Side-chain swaps in a minibinder against a bacterial NAD(P)H-binding protein

This site asks one small protein to satisfy several kinds of surface. The target, a bacterial NAD(P)H-binding protein, offers aromatic and aliphatic side chains to cover, a glycine-rich loop with backbone groups available for hydrogen bonding, and charges of both signs.

Target sequence: MKKVGIIGSGNVGQALAEGFVKNGYQTTIASRSEEKRKELEQAFEGKIKTDTLENTARNNDIIVFAVKGGKAKEALAVLKVDNLKGKTVIDATNPIEDAAPVKGVLVYSTSINKSLMEELQEMAAEAKFVKAFNSVGAGHMVDPLFESKPTMFICGNDTEAKKEVSEILDKFGWETADMGFAEAARAIEPLAMLWCIPGFSNNSWNHAFKLLKK

Starting binder, 66 residues: SEEEEIEEEEKREALEFAKRNKDLPDEEFLDRAARLKKSFRSEKAKAFLDDLMWDKAFSGDFGGFE

In silico complex, binder last:
Amino acid sequence: MKKVGIIGSGNVGQALAEGFVKNGYQTTIASRSEEKRKELEQAFEGKIKTDTLENTARNNDIIVFAVKGGKAKEALAVLKVDNLKGKTVIDATNPIEDAAPVKGVLVYSTSINKSLMEELQEMAAEAKFVKAFNSVGAGHMVDPLFESKPTMFICGNDTEAKKEVSEILDKFGWETADMGFAEAARAIEPLAMLWCIPGFSNNSWNHAFKLLKK
Amino acid sequence: SEEEEIEEEEKREALEFAKRNKDLPDEEFLDRAARLKKSFRSEKAKAFLDDLMWDKAFSGDFGGFE
């Protein structure tokens, strides 16, 4: 079983870590804070490791990028992109601007013709980014409880990396929809905006997407 | 203006709400925030409260990639 390193120790990072541990992956959560690392190890009852961002990126086989979108580029600089060479990197980030939502619609920092994923892929050219997990709240990422298996939309430029992520999604209870190359993140990242609209409007946060096929 | 005074008052109320309820589970925070938002008249104050809801429940921890 490959080792998983999670960059980001917030709600998304912890939810995904639970999923990886449950499915038998050796899992490390990165944090810059020694105190946060101790808290995480205790909260997970010793079932995870913790480390710095750089060591987590260096010492693991699959990397999960679960930081705030506005901190994603800084996180790459800290972990040093050479440590991602040849590795599958799951990009769970969203390019959410530091601005209040407008009538329930999140404000994005990116234009419609350039995704955050494409920017990260350019910065870490030898990493194999795959967009995934960005389109639902953390509470639904692992074993989502709906009447039917929901769809996770993914994209990326490396076929084997997408296959690896699809296998993880199967274990986590998702149907995978492969939308092609990294440019498709231009459409996938805004799904988080769409997901949040019912939440802000009606306090409805218990939904996910389904791609219906004939 | 009266609109600006209402906006400022409601933004202050939203901040007090967030401080008072910072330790609530996210689901309960969001439920109470939705109820408070219904009492607001200012669209800018509603947007401000939505921002506080997002920061509490969905951005992970305040302060980035820890």

All structures and binding effects here are computed predictions, not measurements.

At the start, binder Trp54 lies against target Ile96, Leu106, Cys196 and Phe200, binder Phe58 meets target Trp195 and Trp205, and the binder's tail reaches target Arg32. Each variant is built on the incumbent, the best design so far, and its swaps are dropped unless it takes over.

1. W54Y with S59D has a strongly favorable predicted effect on binding. Binder Tyr54 keeps the tryptophan's contacts except target Phe200. Binder Ser59 only grazes target Lys68, whereas Asp59 forms a backbone hydrogen bond with target Asn11. Binder Asp26 also bonds to that asparagine, binder Asp55 pairs with target Lys68, and binder Met53 meets target Trp205. Neither swap can be credited alone, and both carry forward.

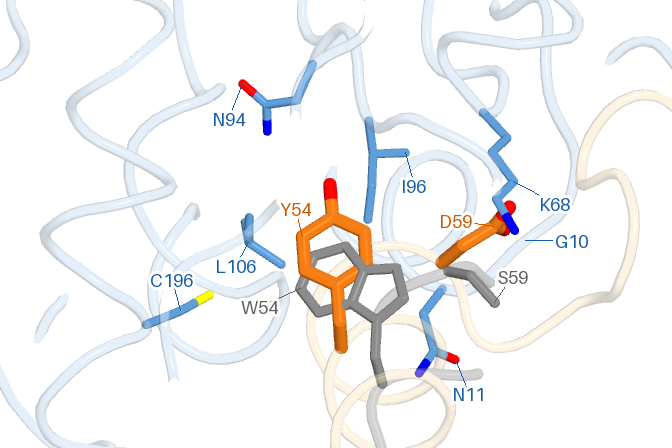
W54Y and S59D near target Asn11, Lys68, Ile96 and Leu106, with old side chains gray, new ones orange and target residues blue. The close-ups each come from a single predicted structure, whose polar contacts are dashed; only those that persist from model to model count as bonds in the text.

2. The F58L, D59E variant shows greatly reduced predicted binding. Binder Phe58 sits among target Val136, Gly137, Ala192, Trp195 and Cys196, while leucine rests on target Trp205 instead. Binder Glu59 trades the backbone bond for contact with target Lys68, and the binder shifts. Vacating the largely nonpolar pocket is a plausible cost.

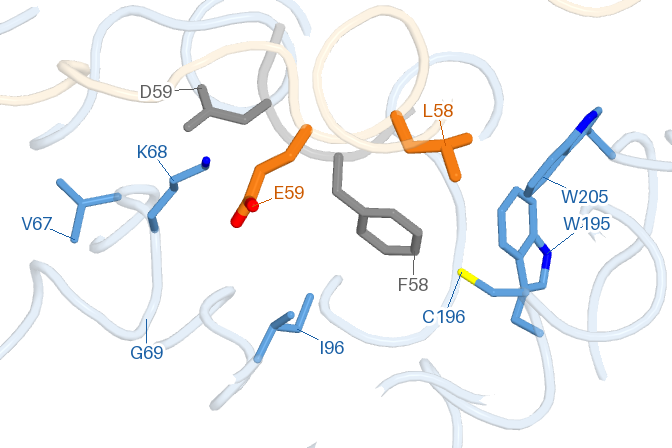
F58L and D59E with target Lys68, Trp195, Cys196 and Trp205.

3. D26S with F58Y leaves a much weaker predicted binder. The swaps alter the side chain that bonds to target Asn11 and add a hydroxyl to the ring in the pocket. No reliable bound structure emerges, so contacts cannot apportion the loss.

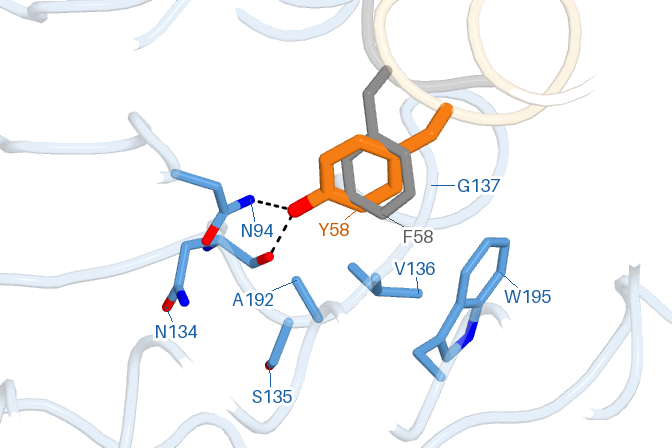
F58Y with target Val136, Gly137, Ala192 and Trp195.

4. Against the incumbent, F58Y with G63A loses heavily on predicted affinity. Binder Gly63, in the tail, has no persistent contact to give up, and the variant's placement is uncertain. The recurring tyrosine suggests that the pocket accommodates a hydroxyl poorly.

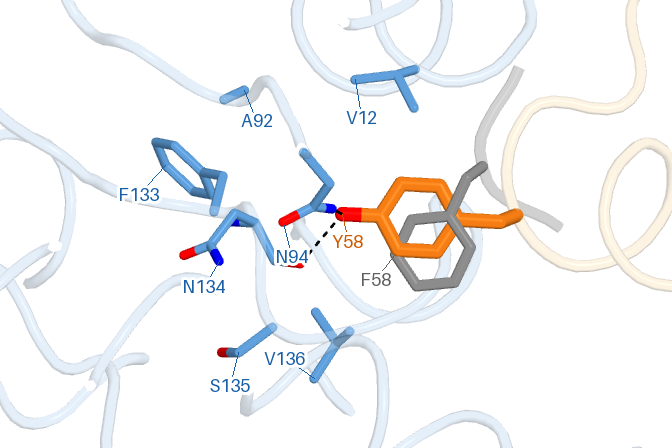
F58Y with target Asn94, Asn134 and Val136.

5. Looking at M53I, the computed binding verdict is strongly unfavorable. Methionine on the binder's third helix lies against target Trp205, while isoleucine only brushes it and target Phe200. The binder moves, losing the bonds from its Asp26 and Asp59 to target Asn11, and its Phe58 leaves target Cys196. A flexible, unbranched chain probably seats this helix better.

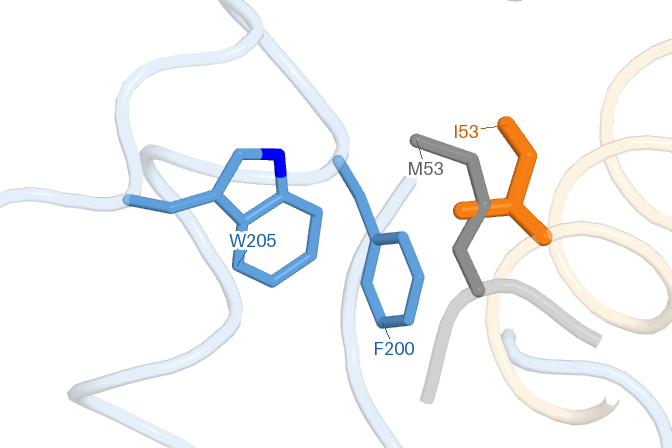
M53I beside target Phe200 and Trp205.

6. For D51I with F58Y, the model expects binding to fall sharply. Binder Asp51 touches target Pro101 in the incumbent, but the new contacts cannot be trusted. Tyrosine now fares badly with three different partners, making it the likeliest cause.

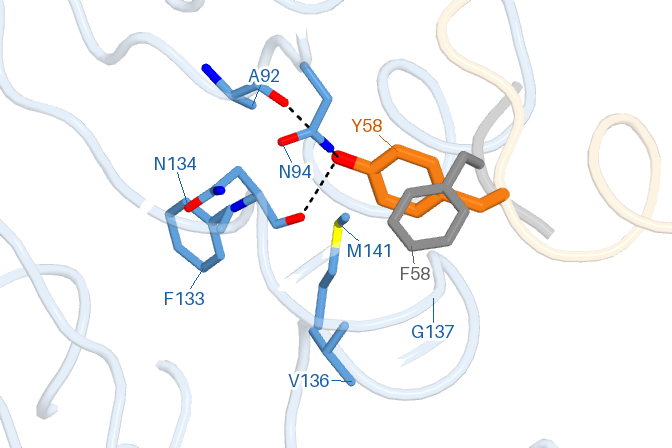
F58Y with target Phe133, Val136, Gly137 and Met141.

7. G63D has an unfavorable predicted effect on binding. Aspartate gives this previously unengaged tail position a hydrogen bond to target Ser31, so the contacts do not explain the loss. Stripping water from the carboxylate, or losing glycine's flexibility, may outweigh the bond.

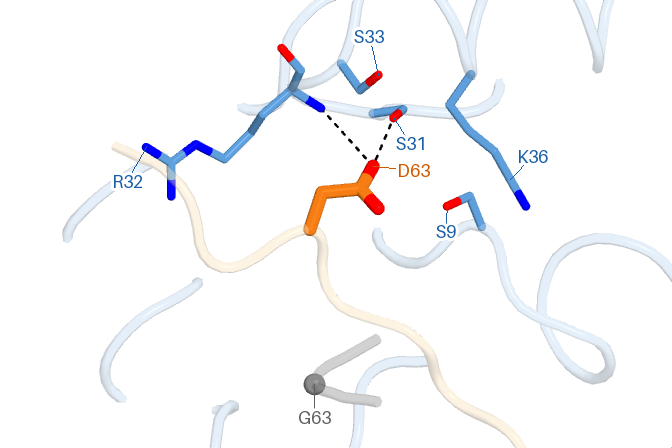
G63D near target Ser31, Arg32 and Lys36, with the old binder laid onto the new pose.

8. The D55P, D59G variant shows reduced predicted binding. Binder Pro55 gives up the salt bridge to target Lys68 and may distort the third helix. Binder Gly59 bonds to the backbone of target Val12 instead of Asn11. Despite new contacts elsewhere, binder Leu30 and Met53 both leave target Trp205.

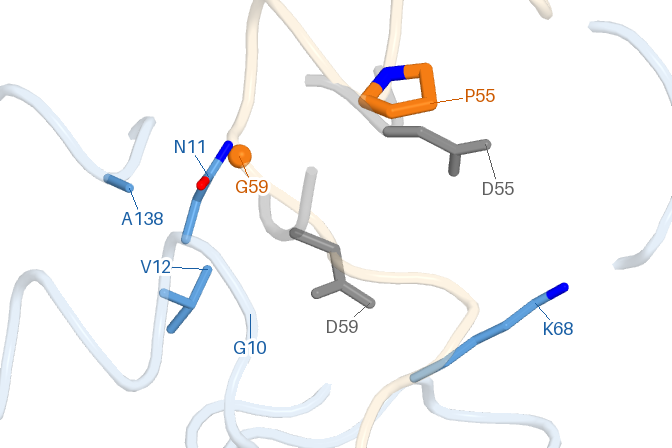
D55P and D59G with target Asn11, Val12 and Lys68.

9. A57K with E66D leaves a weaker predicted binder. Binder Lys57 keeps alanine's backbone bond to target Ala138 and adds contact with target Trp195 and Trp205. However, binder Asp66 loses a faint contact with target Arg32, and binder Asp26 and Asp55 lose their polar partners. A charge beside the tryptophans may be costly, though the tail swap could contribute.

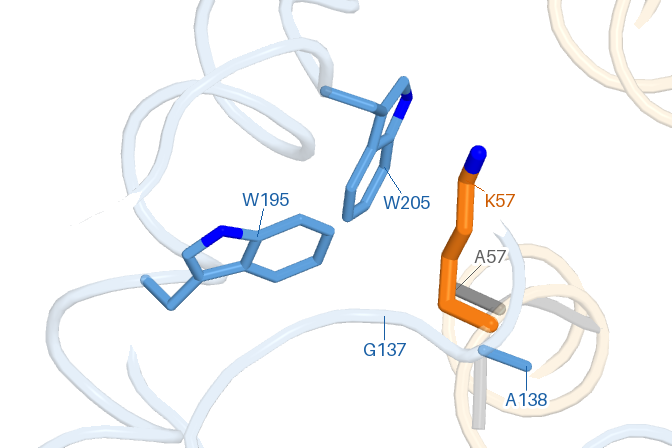
A57K with target Ala138, Trp195 and Trp205.

10. Against the incumbent, D26Y with D31A loses on predicted affinity. These aspartates on the binder's second helix hydrogen-bond to target Asn11 and Asn203, respectively. Tyrosine instead rests on target Gly139, and alanine scarcely reaches target Asn203. The new packing apparently does not repay the lost polar contacts.

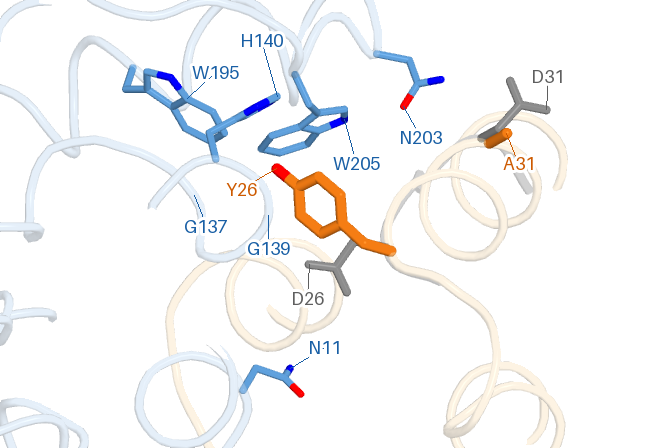
D26Y and D31A with target Asn11, Gly139 and Asn203.

11. Looking at D50L with D59N, the computed verdict is strongly unfavorable. In the incumbent, binder Asp50 lies against target Pro101 and Phe200, and binder Asp59 bonds to target Asn11. Both swaps remove a negative charge, but without a dependable complex the cause stays open.

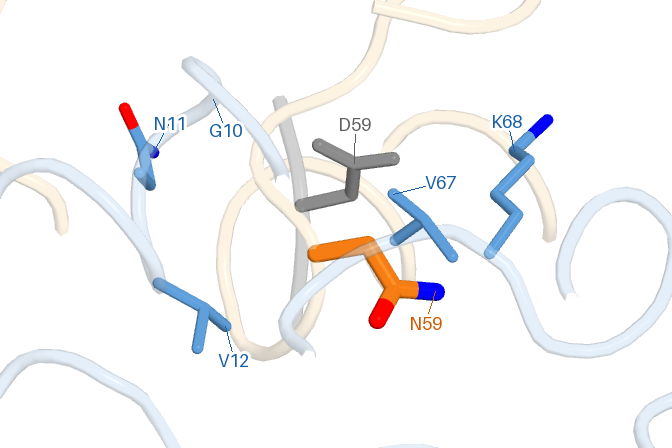
D59N with target Gly10, Asn11, Val12 and Lys68.

12. For F58W with F65R, binding is expected to fall steeply. The binder's pocket ring grows, and an arginine replaces the phenylalanine lying against target Arg32. Crowding in the pocket is plausible, although the variant cannot be placed with confidence.

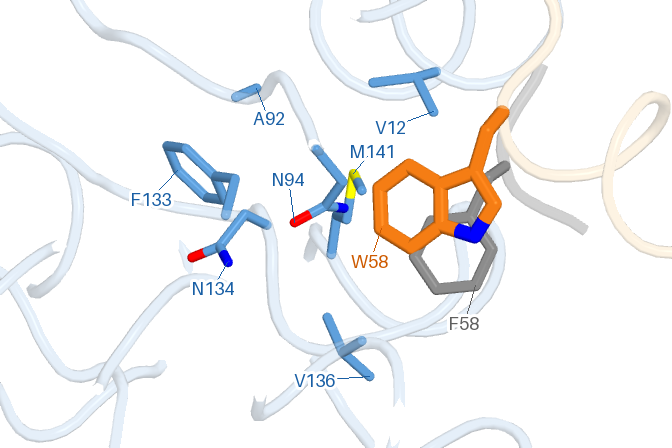
F58W with target Val12, Phe133 and Val136.

13. F58E with D61A has a strongly unfavorable predicted effect. Binder Asp61 only skims target Ser9, Gly10 and Lys36 beforehand, so exchanging the pocket ring for a carboxylate seems the greater cost. No trustworthy structure is available to confirm this.

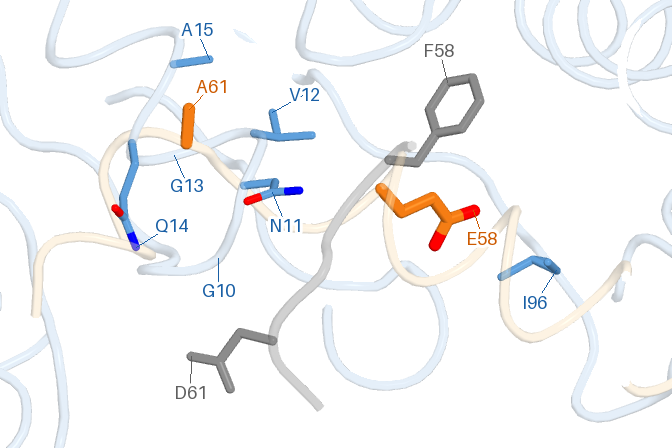
F58E and D61A near target Gly10, Asn11 and Ile96, with the variant laid onto the earlier design's pose.

14. The F48M, D50S variant shows greatly reduced predicted binding. Binder Met48 loses a marginal contact with target Ala100, while binder Ser50 still meets target Pro101 and Phe200. Target Asn11 loses its bond to binder Asp26 but gains one from binder Asp59. These modest changes do not explain so large a drop.

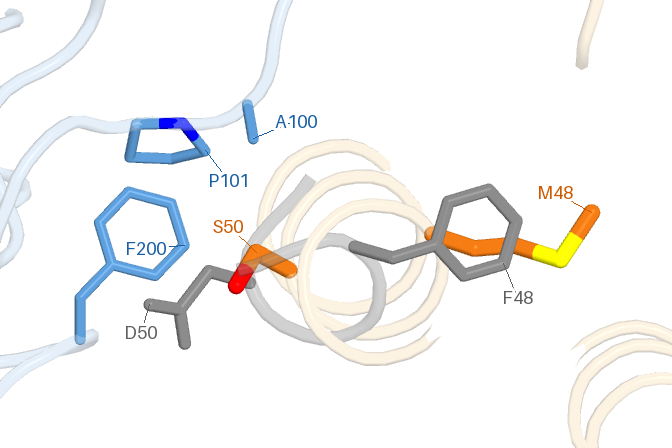
F48M and D50S with target Ala100, Pro101 and Phe200.

15. A57L leaves a stronger predicted binder. Leucine, on the third helix, keeps the backbone bond to target Ala138 and reaches target Trp195 and Trp205, probably helping by covering those rings without lysine's charge. Binder Met53 moves to target Phe200, and binder Asp59 adds a bond to the backbone of target Asn11. The gain comes despite binder Asp26 releasing that asparagine and binder Tyr54 leaving target Cys196. The swap carries forward.

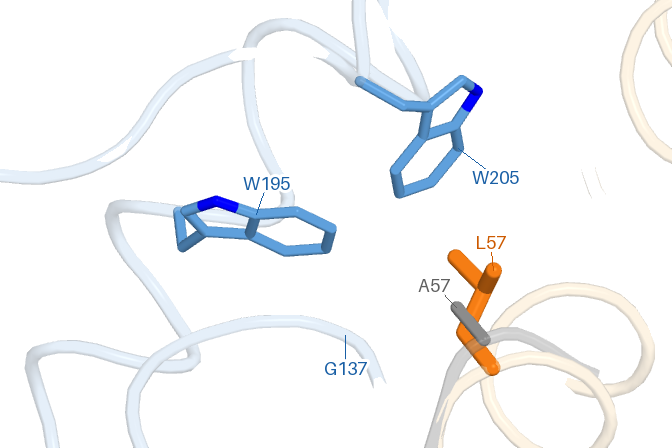
A57L with target Gly137, Trp195 and Trp205.

16. Against the incumbent, D51L with F65R wins on predicted affinity. Binder residue 51 moves from target Ala100 and Pro101 to Asp98 and Ala99, while binder Arg65 gives up contact with target Arg32 and finds no lasting partner. Removing a carboxylate beside an acidic loop may help, but neither swap is tested alone. Both carry forward, although binder Asp55 now approaches the like charge of target Asp98 and binder Asp31 loses its bond to target Asn203.

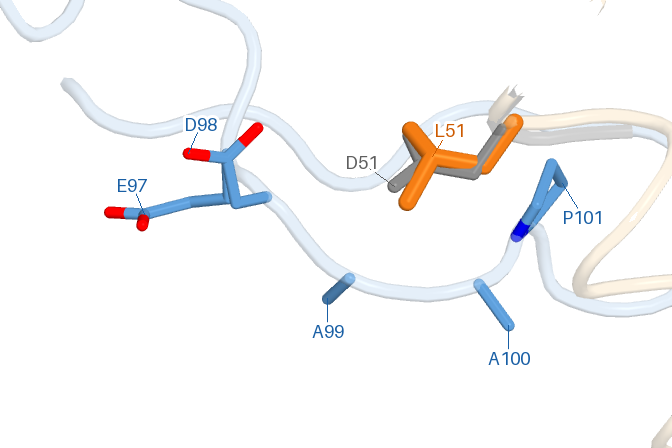
D51L beside the target loop from Glu97 to Pro101.

17. Looking at A47L with L57R, the computed verdict is strongly unfavorable. Binder Ala47 lightly touches target Ala100 and Pro101 in the incumbent, and binder Leu57 covers the tryptophan pair. The variant has no convincing bound arrangement. As with lysine, charge at binder position 57 is suspect, but added bulk at 47 could also matter.

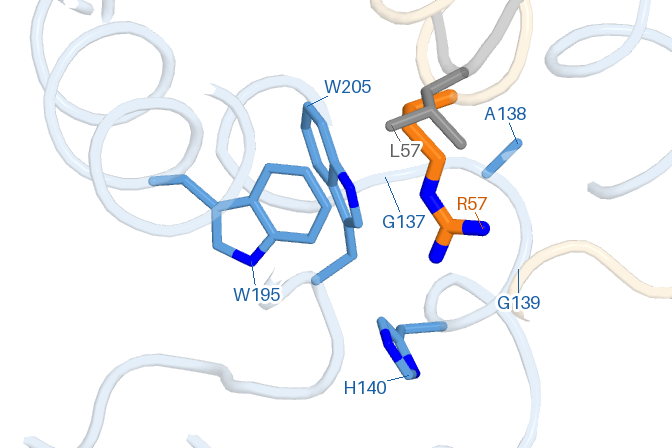
L57R with target Ala138, His140, Trp195 and Trp205.

The best design overall is variant 16, which carries D51L, W54Y, A57L, S59D and F65R. It is predicted to bind far better than the start, with a confidently modelled interface.

Final sequence: SEEEEIEEEEKREALEFAKRNKDLPDEEFLDRAARLKKSFRSEKAKAFLDLLMYDKLFDGDFGGRE

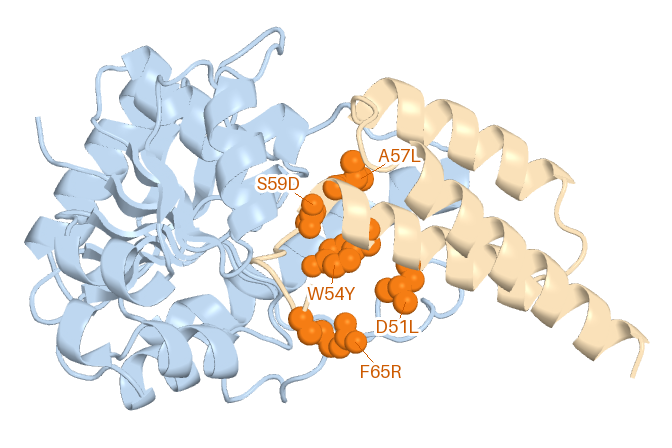
The whole final complex, with the target pale blue, the binder pale orange and side chains that differ from the start as orange spheres.

The predictions favor a largely nonpolar face on the binder's third helix: phenylalanine at 58 for the pocket around target Val136 and Trp195, leucine at 57 over target Trp195 and Trp205, and methionine at 53 near target Phe200. Binder Tyr54, against target Ile96 and Leu106, and an uncharged Leu51 beside the target's acidic loop complete the face. Of these preferences, only those at 53 and 57 rest on single swaps.

Beyond the helix, the predictions favor backbone hydrogen bonding. Binder Asp59 and Asp61 engage the target from Ser9 to Val12, binder Gly60 bonds to target Lys68, and binder Phe62 and Gly63 bond to target Arg32, with the phenyl ring nestled near target Leu53 and Val67. On the binder, the predictions argue against branching at 53 and aspartate at 63. With less certainty, because the swaps come in pairs, they also discourage replacing Phe58, Asp59 or Asp50, proline at 55, and positive charge at 57.